# Side-chain changes in a minibinder against YwqK

A tryptophan on a strand of YwqK, a putative bacterial antitoxin, lay against a methionine of the starting binder. It belonged to a site made mostly of strands, where aromatic side chains mingled with charged ones. The 68-residue minibinder met this surface mainly with two helices. All structures and outcomes described here are model predictions, unverified by experiment.

Target sequence: MFIKPKKERSKPKPKHSKQNIPKPHPDDPKYVRTKQMAQIGLDKLSRDYVIEHKKLTFLSWDYVTEHGKEFGYELWWDPCDGWFIYDNEEDVNYTGLMYELHEDCSLMYYAYIQDGLEEGVEVNFYPSGKLKSYSIYHKRKNIEIYYEWYENGKIKMHFDDKLKRWFHLDEEGYMLKKAERK

Starting binder: MKKKYSFAEVHDKVRKKVLELIMEGIIEKEQYAKVSNLILEEYEEYQDEDLDKVVDEIAKRVLEQLKK

In silico complex, binder last:
């Protein structure tokens, strides 16, 4: 009988030590909660909370696909002029709505483009249709705000230029430390 | 464009790298678009490389380029 050991140590659960599972413990020195996170409260950064309380609005699939142009088909990078988004049909730097689709044709993202550069809102979606990220570009050269969530709706990454606030969290809400020594 | 990564995938990785540089004080916020585009231009020359593998190296070269 030749049974391939599927994974001779495929069940480290007998220890039931949460330390072997990538679930962070509050006392784990690799994960640090900041004063900033305690101030904000993680529940006030959840996807649903932010959508409701920041009054975020979204374009529909039908509107985006009807009024926008698709990158990789109608729009490209123009390598000859600073990598602007270029409209091959009109032979100019693009101004308008740009999008891409996931393999299942669900909306992957849409973004406003002005004179070949992102300006205004960019929205990204998971294949499930849930909001993945929300960004605001301002003055063609700046990112003003960034939200990103895990699919389950917990905040993953946040940047707010006005508040000088940035953090990147795991799914349990602990800050991922940049492990950079040398 | 080849299909190693969609624009969204490349842009997401570059955005996160550039945001990290801004938050660490290595570049100014106003340099977001410039640094993003320079990283993208450099990545196009490495199209056969995995972006996750090279993005930090490309960012270093872009930062040196900006000093000149």
């Amino acid at each position: 009988m030749f049974i391939k050991p599927k994974k001779e140590r495929s069940k480290p659960k007998p220890k039931h030590s949460k330390q072997n599972i990538p679930k962070p413990h509050p006392d784990d020195p690799k994960y640090v909660r900041t004063k900033q996170m305690a101030q904000i409260g993680l529940d006030k950064l959840s996807r649903d909370y932010v959508i409701e309380h920041k009054k975020l609005t979204f374009l529909s699939w039908d509107y985006v696909t009807e009024h926008g142009k698709e990158f990789g088909y109608e729009l490209w990078w123009d390598p000859c002029d600073g990598w602007f988004i270029y409209d091959n049909e009109e032979d100019v730097n693009y101004t308008g709505l740009m999008y891409e689709l996931h393999e299942d044709c669900s909306l992957m993202y849409y973004a406003y483009i002005q004179d070949g550069l992102e300006e205004g809102v960019e929205v990204n979606f998971y294949p499930s249709g849930k909001l993945k990220s929300y960004s605001i570009y301002h003055k063609r050269k700046n990112i003003e705000i960034y939200y990103e969530w895990y699919e389950n709706g917990k905040i993953k990454m946040h940047f707010d230029d006005k508040l000088k606030r940035w953090f990147h969290l795991d799914e349990e809400g602990y800050m991922l430390k940049k492990a950079e020594r040398k | 464009m080849k299909k190693k990564y969609s624009f969204a995938e490349v842009h997401d990785k570059v955005r996160k790298k550039v945001l990290e540089l801004i938050m660490e004080g290595i570049i100014e916020k106003e340099q977001y678009a410039k640094v993003s585009n320079l990283i993208l231009e450099e990545y196009e020359e490495y199209q056969d490389e995995d972006l996750d593998k090279v993005v930090d190296e490309i960012a270093k070269r872009v930062l040196e380029q900006l000093k000149k």

Each design was made from, and compared with, the best one so far, called the reference. All swaps were in the binder, and every residue cited with a number above 68 belongs to the target.

## 1. N37D

Against the reference, the N37D variant was predicted to lose heavily on affinity. N37, on helix 2, had only grazed the target's G82 and L117, and the variant could not be placed reliably. Aspartate adds a negative charge at nearly the same size, but such faint contacts did not explain so large a loss.

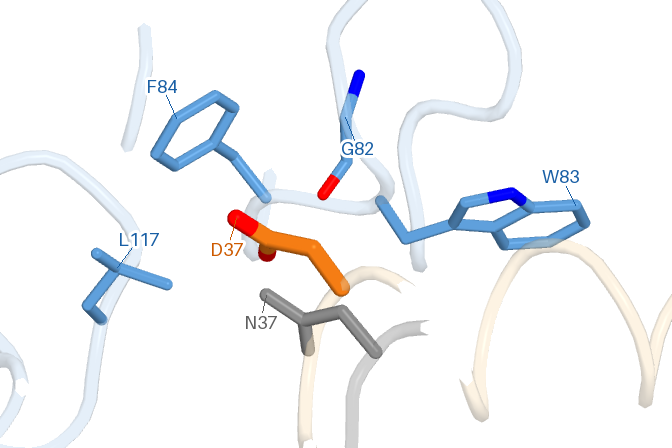
N37D is laid onto the earlier pose near target G82, W83 and L117, with the old side chain gray, the new one orange and target residues blue. Each close-up shows one of several predicted models, with close polar atoms joined by dashes; only those that persist from model to model count as bonds in the text.

## 2. K16L+M23W

The K16L+M23W variant was expected to leave the binder about as able to bind the target. On helix 1, K16 had formed a salt bridge with target E148 and touched M157, while lying close to the like-charged K156. Leucine kept M157 and added H168. W23 retained methionine's contact with W166 but lost F159.

Elsewhere, binder D12 gained a salt bridge to K132, while L19 lost M157 and I22 lost F159. Gains and losses may have cancelled, and the starting binder remained the reference.

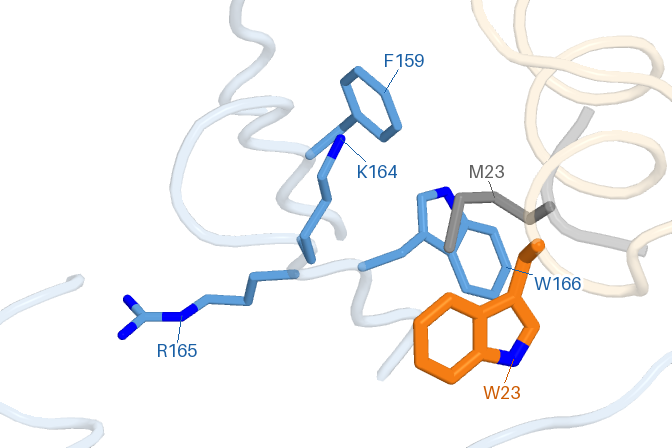
M23W is shown with target F159, K164 and W166.

## 3. K29R+N37P

With K29R+N37P introduced, binding was predicted to weaken sharply. K29, on helix 2, had formed a salt bridge with target D161, which arginine could in principle preserve. Proline at 37 lacks a backbone amide hydrogen and may have distorted the helix. No dependable binding mode emerged, and the effects of the swaps could not be separated.

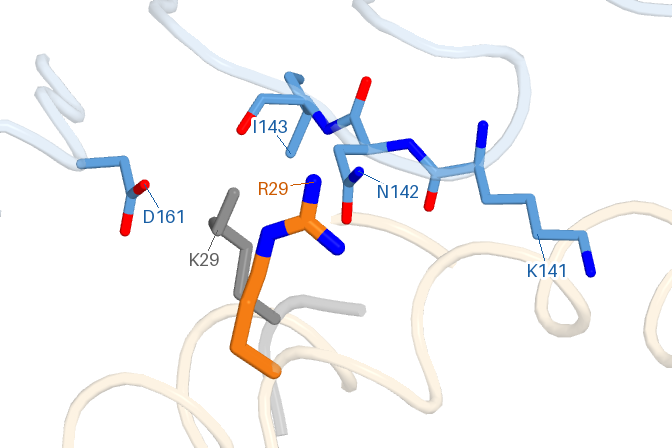
K29R is laid onto the earlier pose beside target K141, I143 and D161.

## 4. S6E+R15P

The S6E+R15P variant fell far behind the reference on predicted affinity. S6, in a loop, had only brushed target E100. R15, on helix 1, had formed a salt bridge with E122, hydrogen-bonded to Y137 and rested against I143 and Y146. The variant's placement was uncertain. Proline cannot reproduce those polar bonds and disrupts helices, making it the likelier cause, although glutamate at 6 might also have repelled E100.

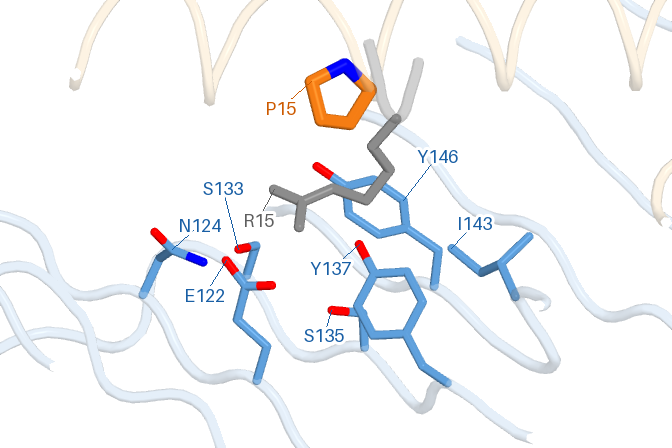
R15P is shown among target E122, Y137, I143 and Y146.

## 5. S6N+Y32D

The S6N+Y32D variant was expected to leave the binder much less able to bind. The ring of Y32, on helix 2, had lain against target Y137, K141 and I143, whereas S6 made little contact. The model found no convincing arrangement for the complex. A short, charged aspartate probably could not cover the same surface, though S6N may have contributed.

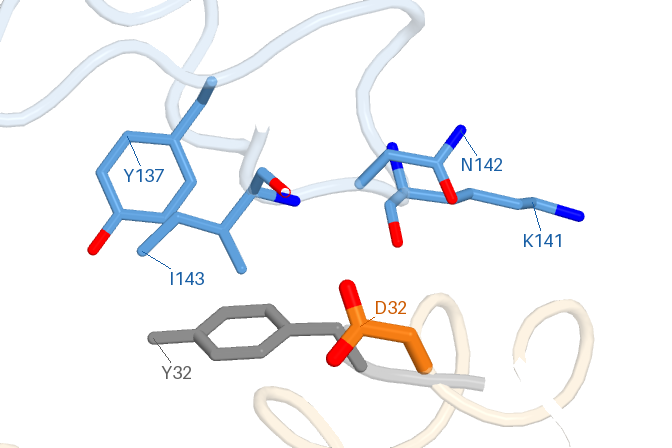
Y32D is laid onto the earlier pose with target Y137, K141 and I143.

## 6. Y32K+A33H

When Y32K+A33H was introduced, computed binding weakened greatly. These helix 2 neighbours had both touched target K141, and the variant again lacked a reliable pose. Lysine removed the ring and would have brought a positive charge near K141, while histidine may have crowded the space that alanine had occupied.

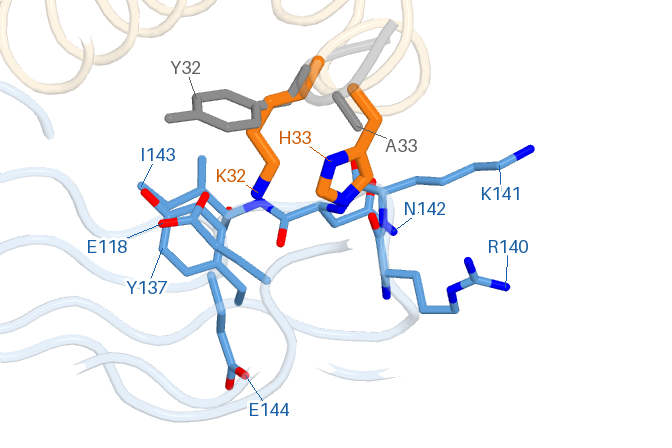
Y32K+A33H is laid onto the earlier pose near target Y137, K141 and I143.

## 7. H11F+K16R

Against the reference, the H11F+K16R variant was predicted to lose a great deal of affinity. H11, on helix 1, had hydrogen-bonded to target E118, which a phenylalanine side chain cannot do. Arginine kept the charge that had paired K16 with E148. Since position 16 had accepted leucine in design 2, H11F seemed the likelier cause, but no trustworthy pose was available to check this.

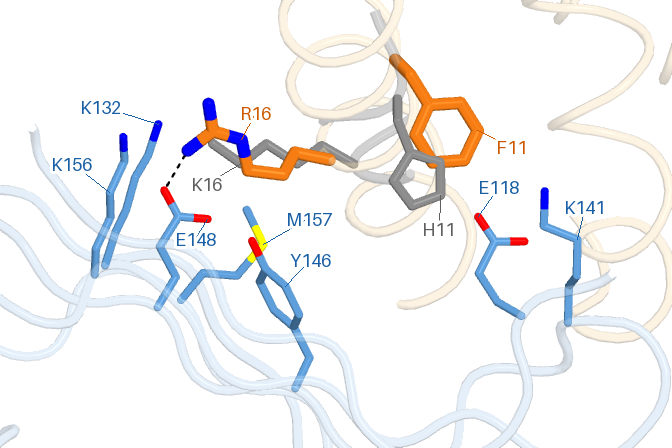
H11F+K16R is shown with target E118, E148, K156 and M157.

## 8. E20M+I22T

The E20M+I22T variant was expected to leave the binder less able to bind. On helix 1, E20 had made no lasting target contact, and I22 had touched F159. M20 lay against target Y146, M157, F159 and W166, while T22 made no stable contact. The binder adopted a different pose, so the new hydrophobic contacts may have come at the expense of the original fit.

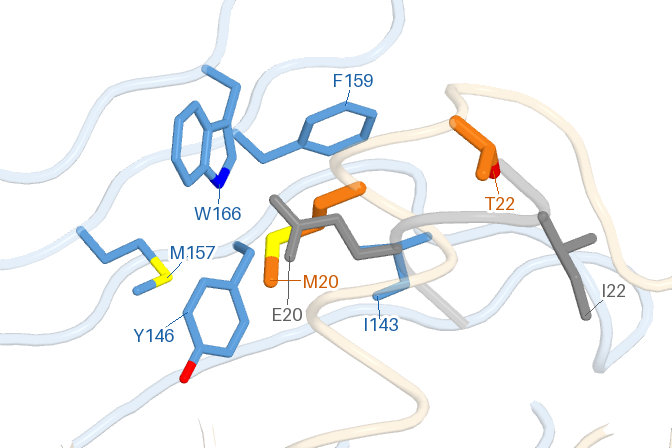
E20M+I22T is shown with target Y146, M157, F159 and W166, the old binder laid onto the new pose.

## 9. L19K+Y32N

With L19K+Y32N in place, binding was predicted to become far weaker. L19, on helix 1, had sat in a hydrophobic patch formed by target I143, Y146, M157 and F159. The variant could not be positioned with confidence. Burying a lysine charge there would probably be costly, and asparagine removed the ring at 32, so either swap could have been responsible.

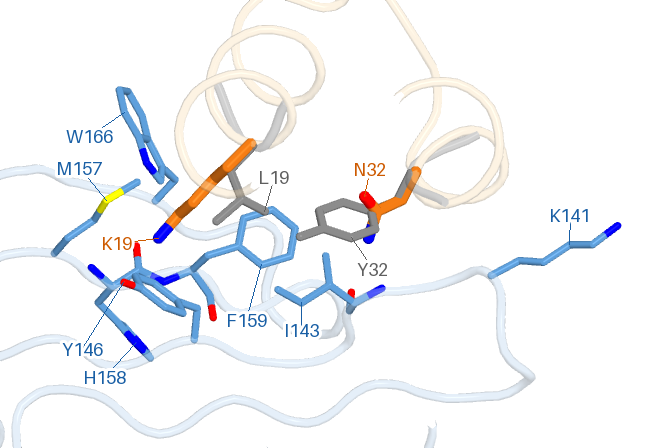
L19K+Y32N is laid onto the earlier pose among target K141, I143, Y146, M157 and F159.

## 10. F7Y+E20D

Against the reference, the F7Y+E20D variant was predicted to win on affinity. F7, on helix 1, had touched target F71, W77, I85 and M98. Tyrosine stayed against F71 and W77 and met W83. D20 hydrogen-bonded to W166, where glutamate had found no regular partner, while binder I22 lost F159.

The shorter acid may have placed its carboxylate better, although neither swap was tested alone. Both were carried forward in the new reference.

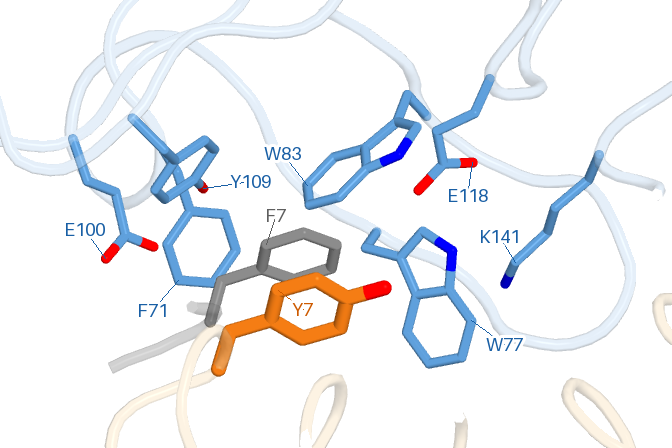
F7Y is shown with target F71, W77 and W83.

## 11. Y7V+K16F

The Y7V+K16F variant was expected to leave the binder far less able to bind. V7 kept target F71 but lost W77 and W83. F16 gave up the salt bridge to E148 and lay against K156, M157 and H168. The pose shifted, with binder H11 meeting W77 and D12 pairing with K132. Design 2 had lost the E148 bridge without a net penalty, which suggested that valine was too small for the aromatic cluster, though the bulk of F16 may also have mattered.

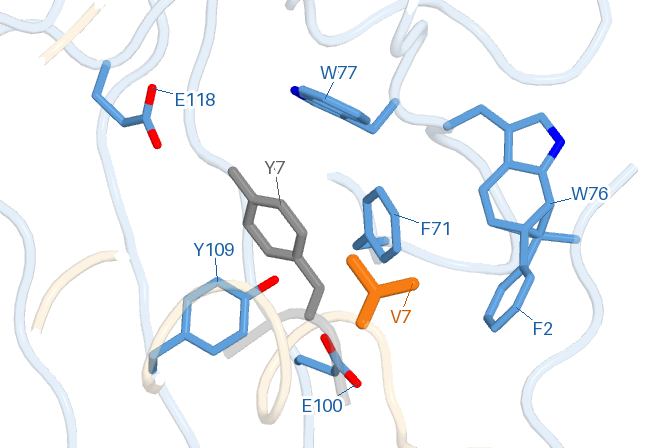
Y7V is shown near target F71, W77 and Y109.

## 12. A8M

When A8M was introduced, binding was predicted to improve. Alanine, on helix 1, had touched only target Y109, whereas methionine also reached E122 and N124. Elsewhere, binder H11 gained contact with Y137, R15 a hydrogen bond to S135, and L40 contact with W83, while A33 lost K141. The long, flexible side chain probably filled space that alanine had left open. This single swap accounted for the gain and joined the reference.

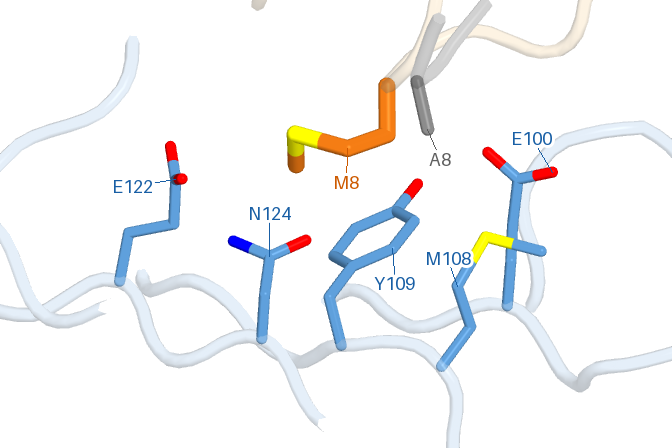
A8M is shown with target Y109, E122 and N124.

## 13. L19I+I22V

The L19I+I22V variant beat the reference on predicted affinity. In the reference, L19 touched only target I143 and F159, but isoleucine also reached Y146 and M157, recovering contacts seen at the start. Neither residue at 22 engaged the target consistently.

Binder M8 gained contact with M108, R15 with I143 and D20 with W166. Y7 lost contacts that it had made in design 12 with I85, M98 and E100. A better fit of isoleucine to the hydrophobic patch was plausible, but an indirect effect of V22 could not be excluded. Both swaps entered the reference.

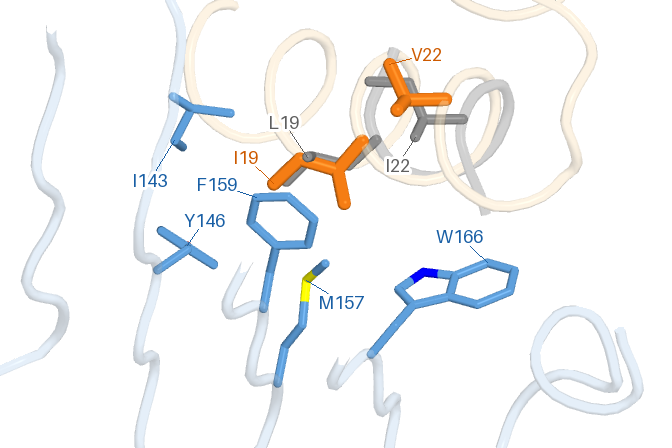
L19I+I22V is shown with target I143, Y146, M157 and F159.

## 14. D20L+Y43L

The D20L+Y43L variant was expected to leave the binder much less able to bind. D20 had by then formed hydrogen bonds to target W166 and H168 and a salt bridge with K177. Leucine only rested against W166. Loop position 43 had no persistent target contact before or after. Binder K29 lost a hydrogen bond to N142, and A33 gained one through the backbone.

Losing the polar network at 20 was the likeliest explanation, although Y43L might have affected the binder's own fold.

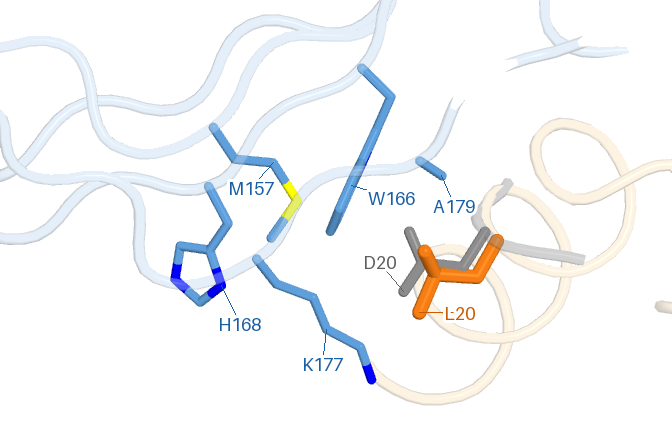
D20L is shown with target W166, H168 and K177.

## 15. K29D+Y32F

With K29D+Y32F introduced, binding was predicted to weaken. K29 had formed salt bridges with target E144 and D161, hydrogen-bonded to N142 and the I143 backbone, and touched F159. Aspartate gained a bridge to K164 but lost those bonds and sat near the like-charged D161. F32 kept N142 and I143 but lost K141.

The pose shifted: binder M8 lost M108 and R15 lost I143, while H11 and A33 gained hydrogen bonds to E118 and N142, respectively. Charge reversal beside an acidic patch probably outweighed the missing hydroxyl at 32. The reference was unchanged.

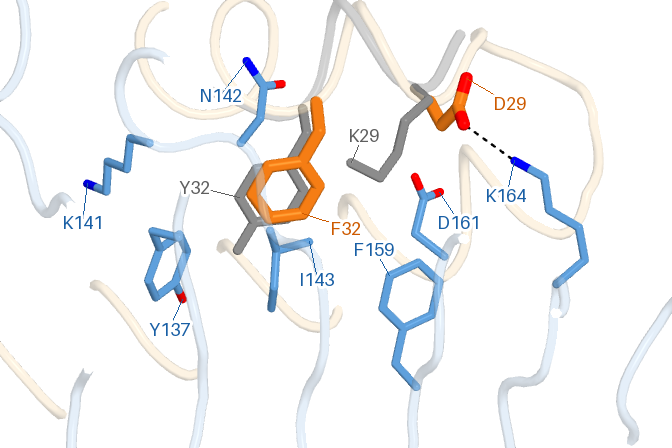
K29D+Y32F is shown with target K141, I143, D161 and K164.

## The resulting binder

Design 13, carrying F7Y+A8M+L19I+E20D+I22V, was the best overall. It had a confidently modelled interface and was predicted to bind far better than the starting binder.

Final sequence: MKKKYSYMEVHDKVRKKVIDLVMEGIIEKEQYAKVSNLILEEYEEYQDEDLDKVVDEIAKRVLEQLKK

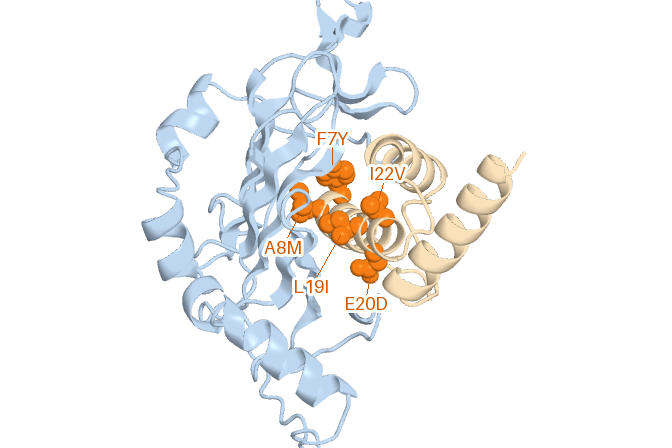
The final complex is shown with the target pale blue, the binder pale orange and the side chains that differ from the start as orange spheres.

## What the predictions favored

Helix 1 carried much of the interface. The predictions favored an aromatic ring at binder position 7 against target F71 and W83, methionine at 8 over M108 and Y109, and a branched hydrophobic residue at 19 against I143, Y146, M157 and F159. Among the polar residues, they favored keeping H11 and R15 toward target E122 and Y137, and placing aspartate at 20 toward W166, H168 and K177. On helix 2, they favored lysine at 29 facing target E144 and D161, and a ring at 32 against K141 and I143. Binder positions 16, 22 and 23 appeared to allow some variation.

The predictions argued against helical prolines, aspartate at 29 or 37, lysine at 19, valine at 7, hydrophobic residues at 11 or 20, and non-aromatic polar residues at 32. Only A8M and N37D were tested alone, so the other preferences remained inferences from paired swaps and their contacts.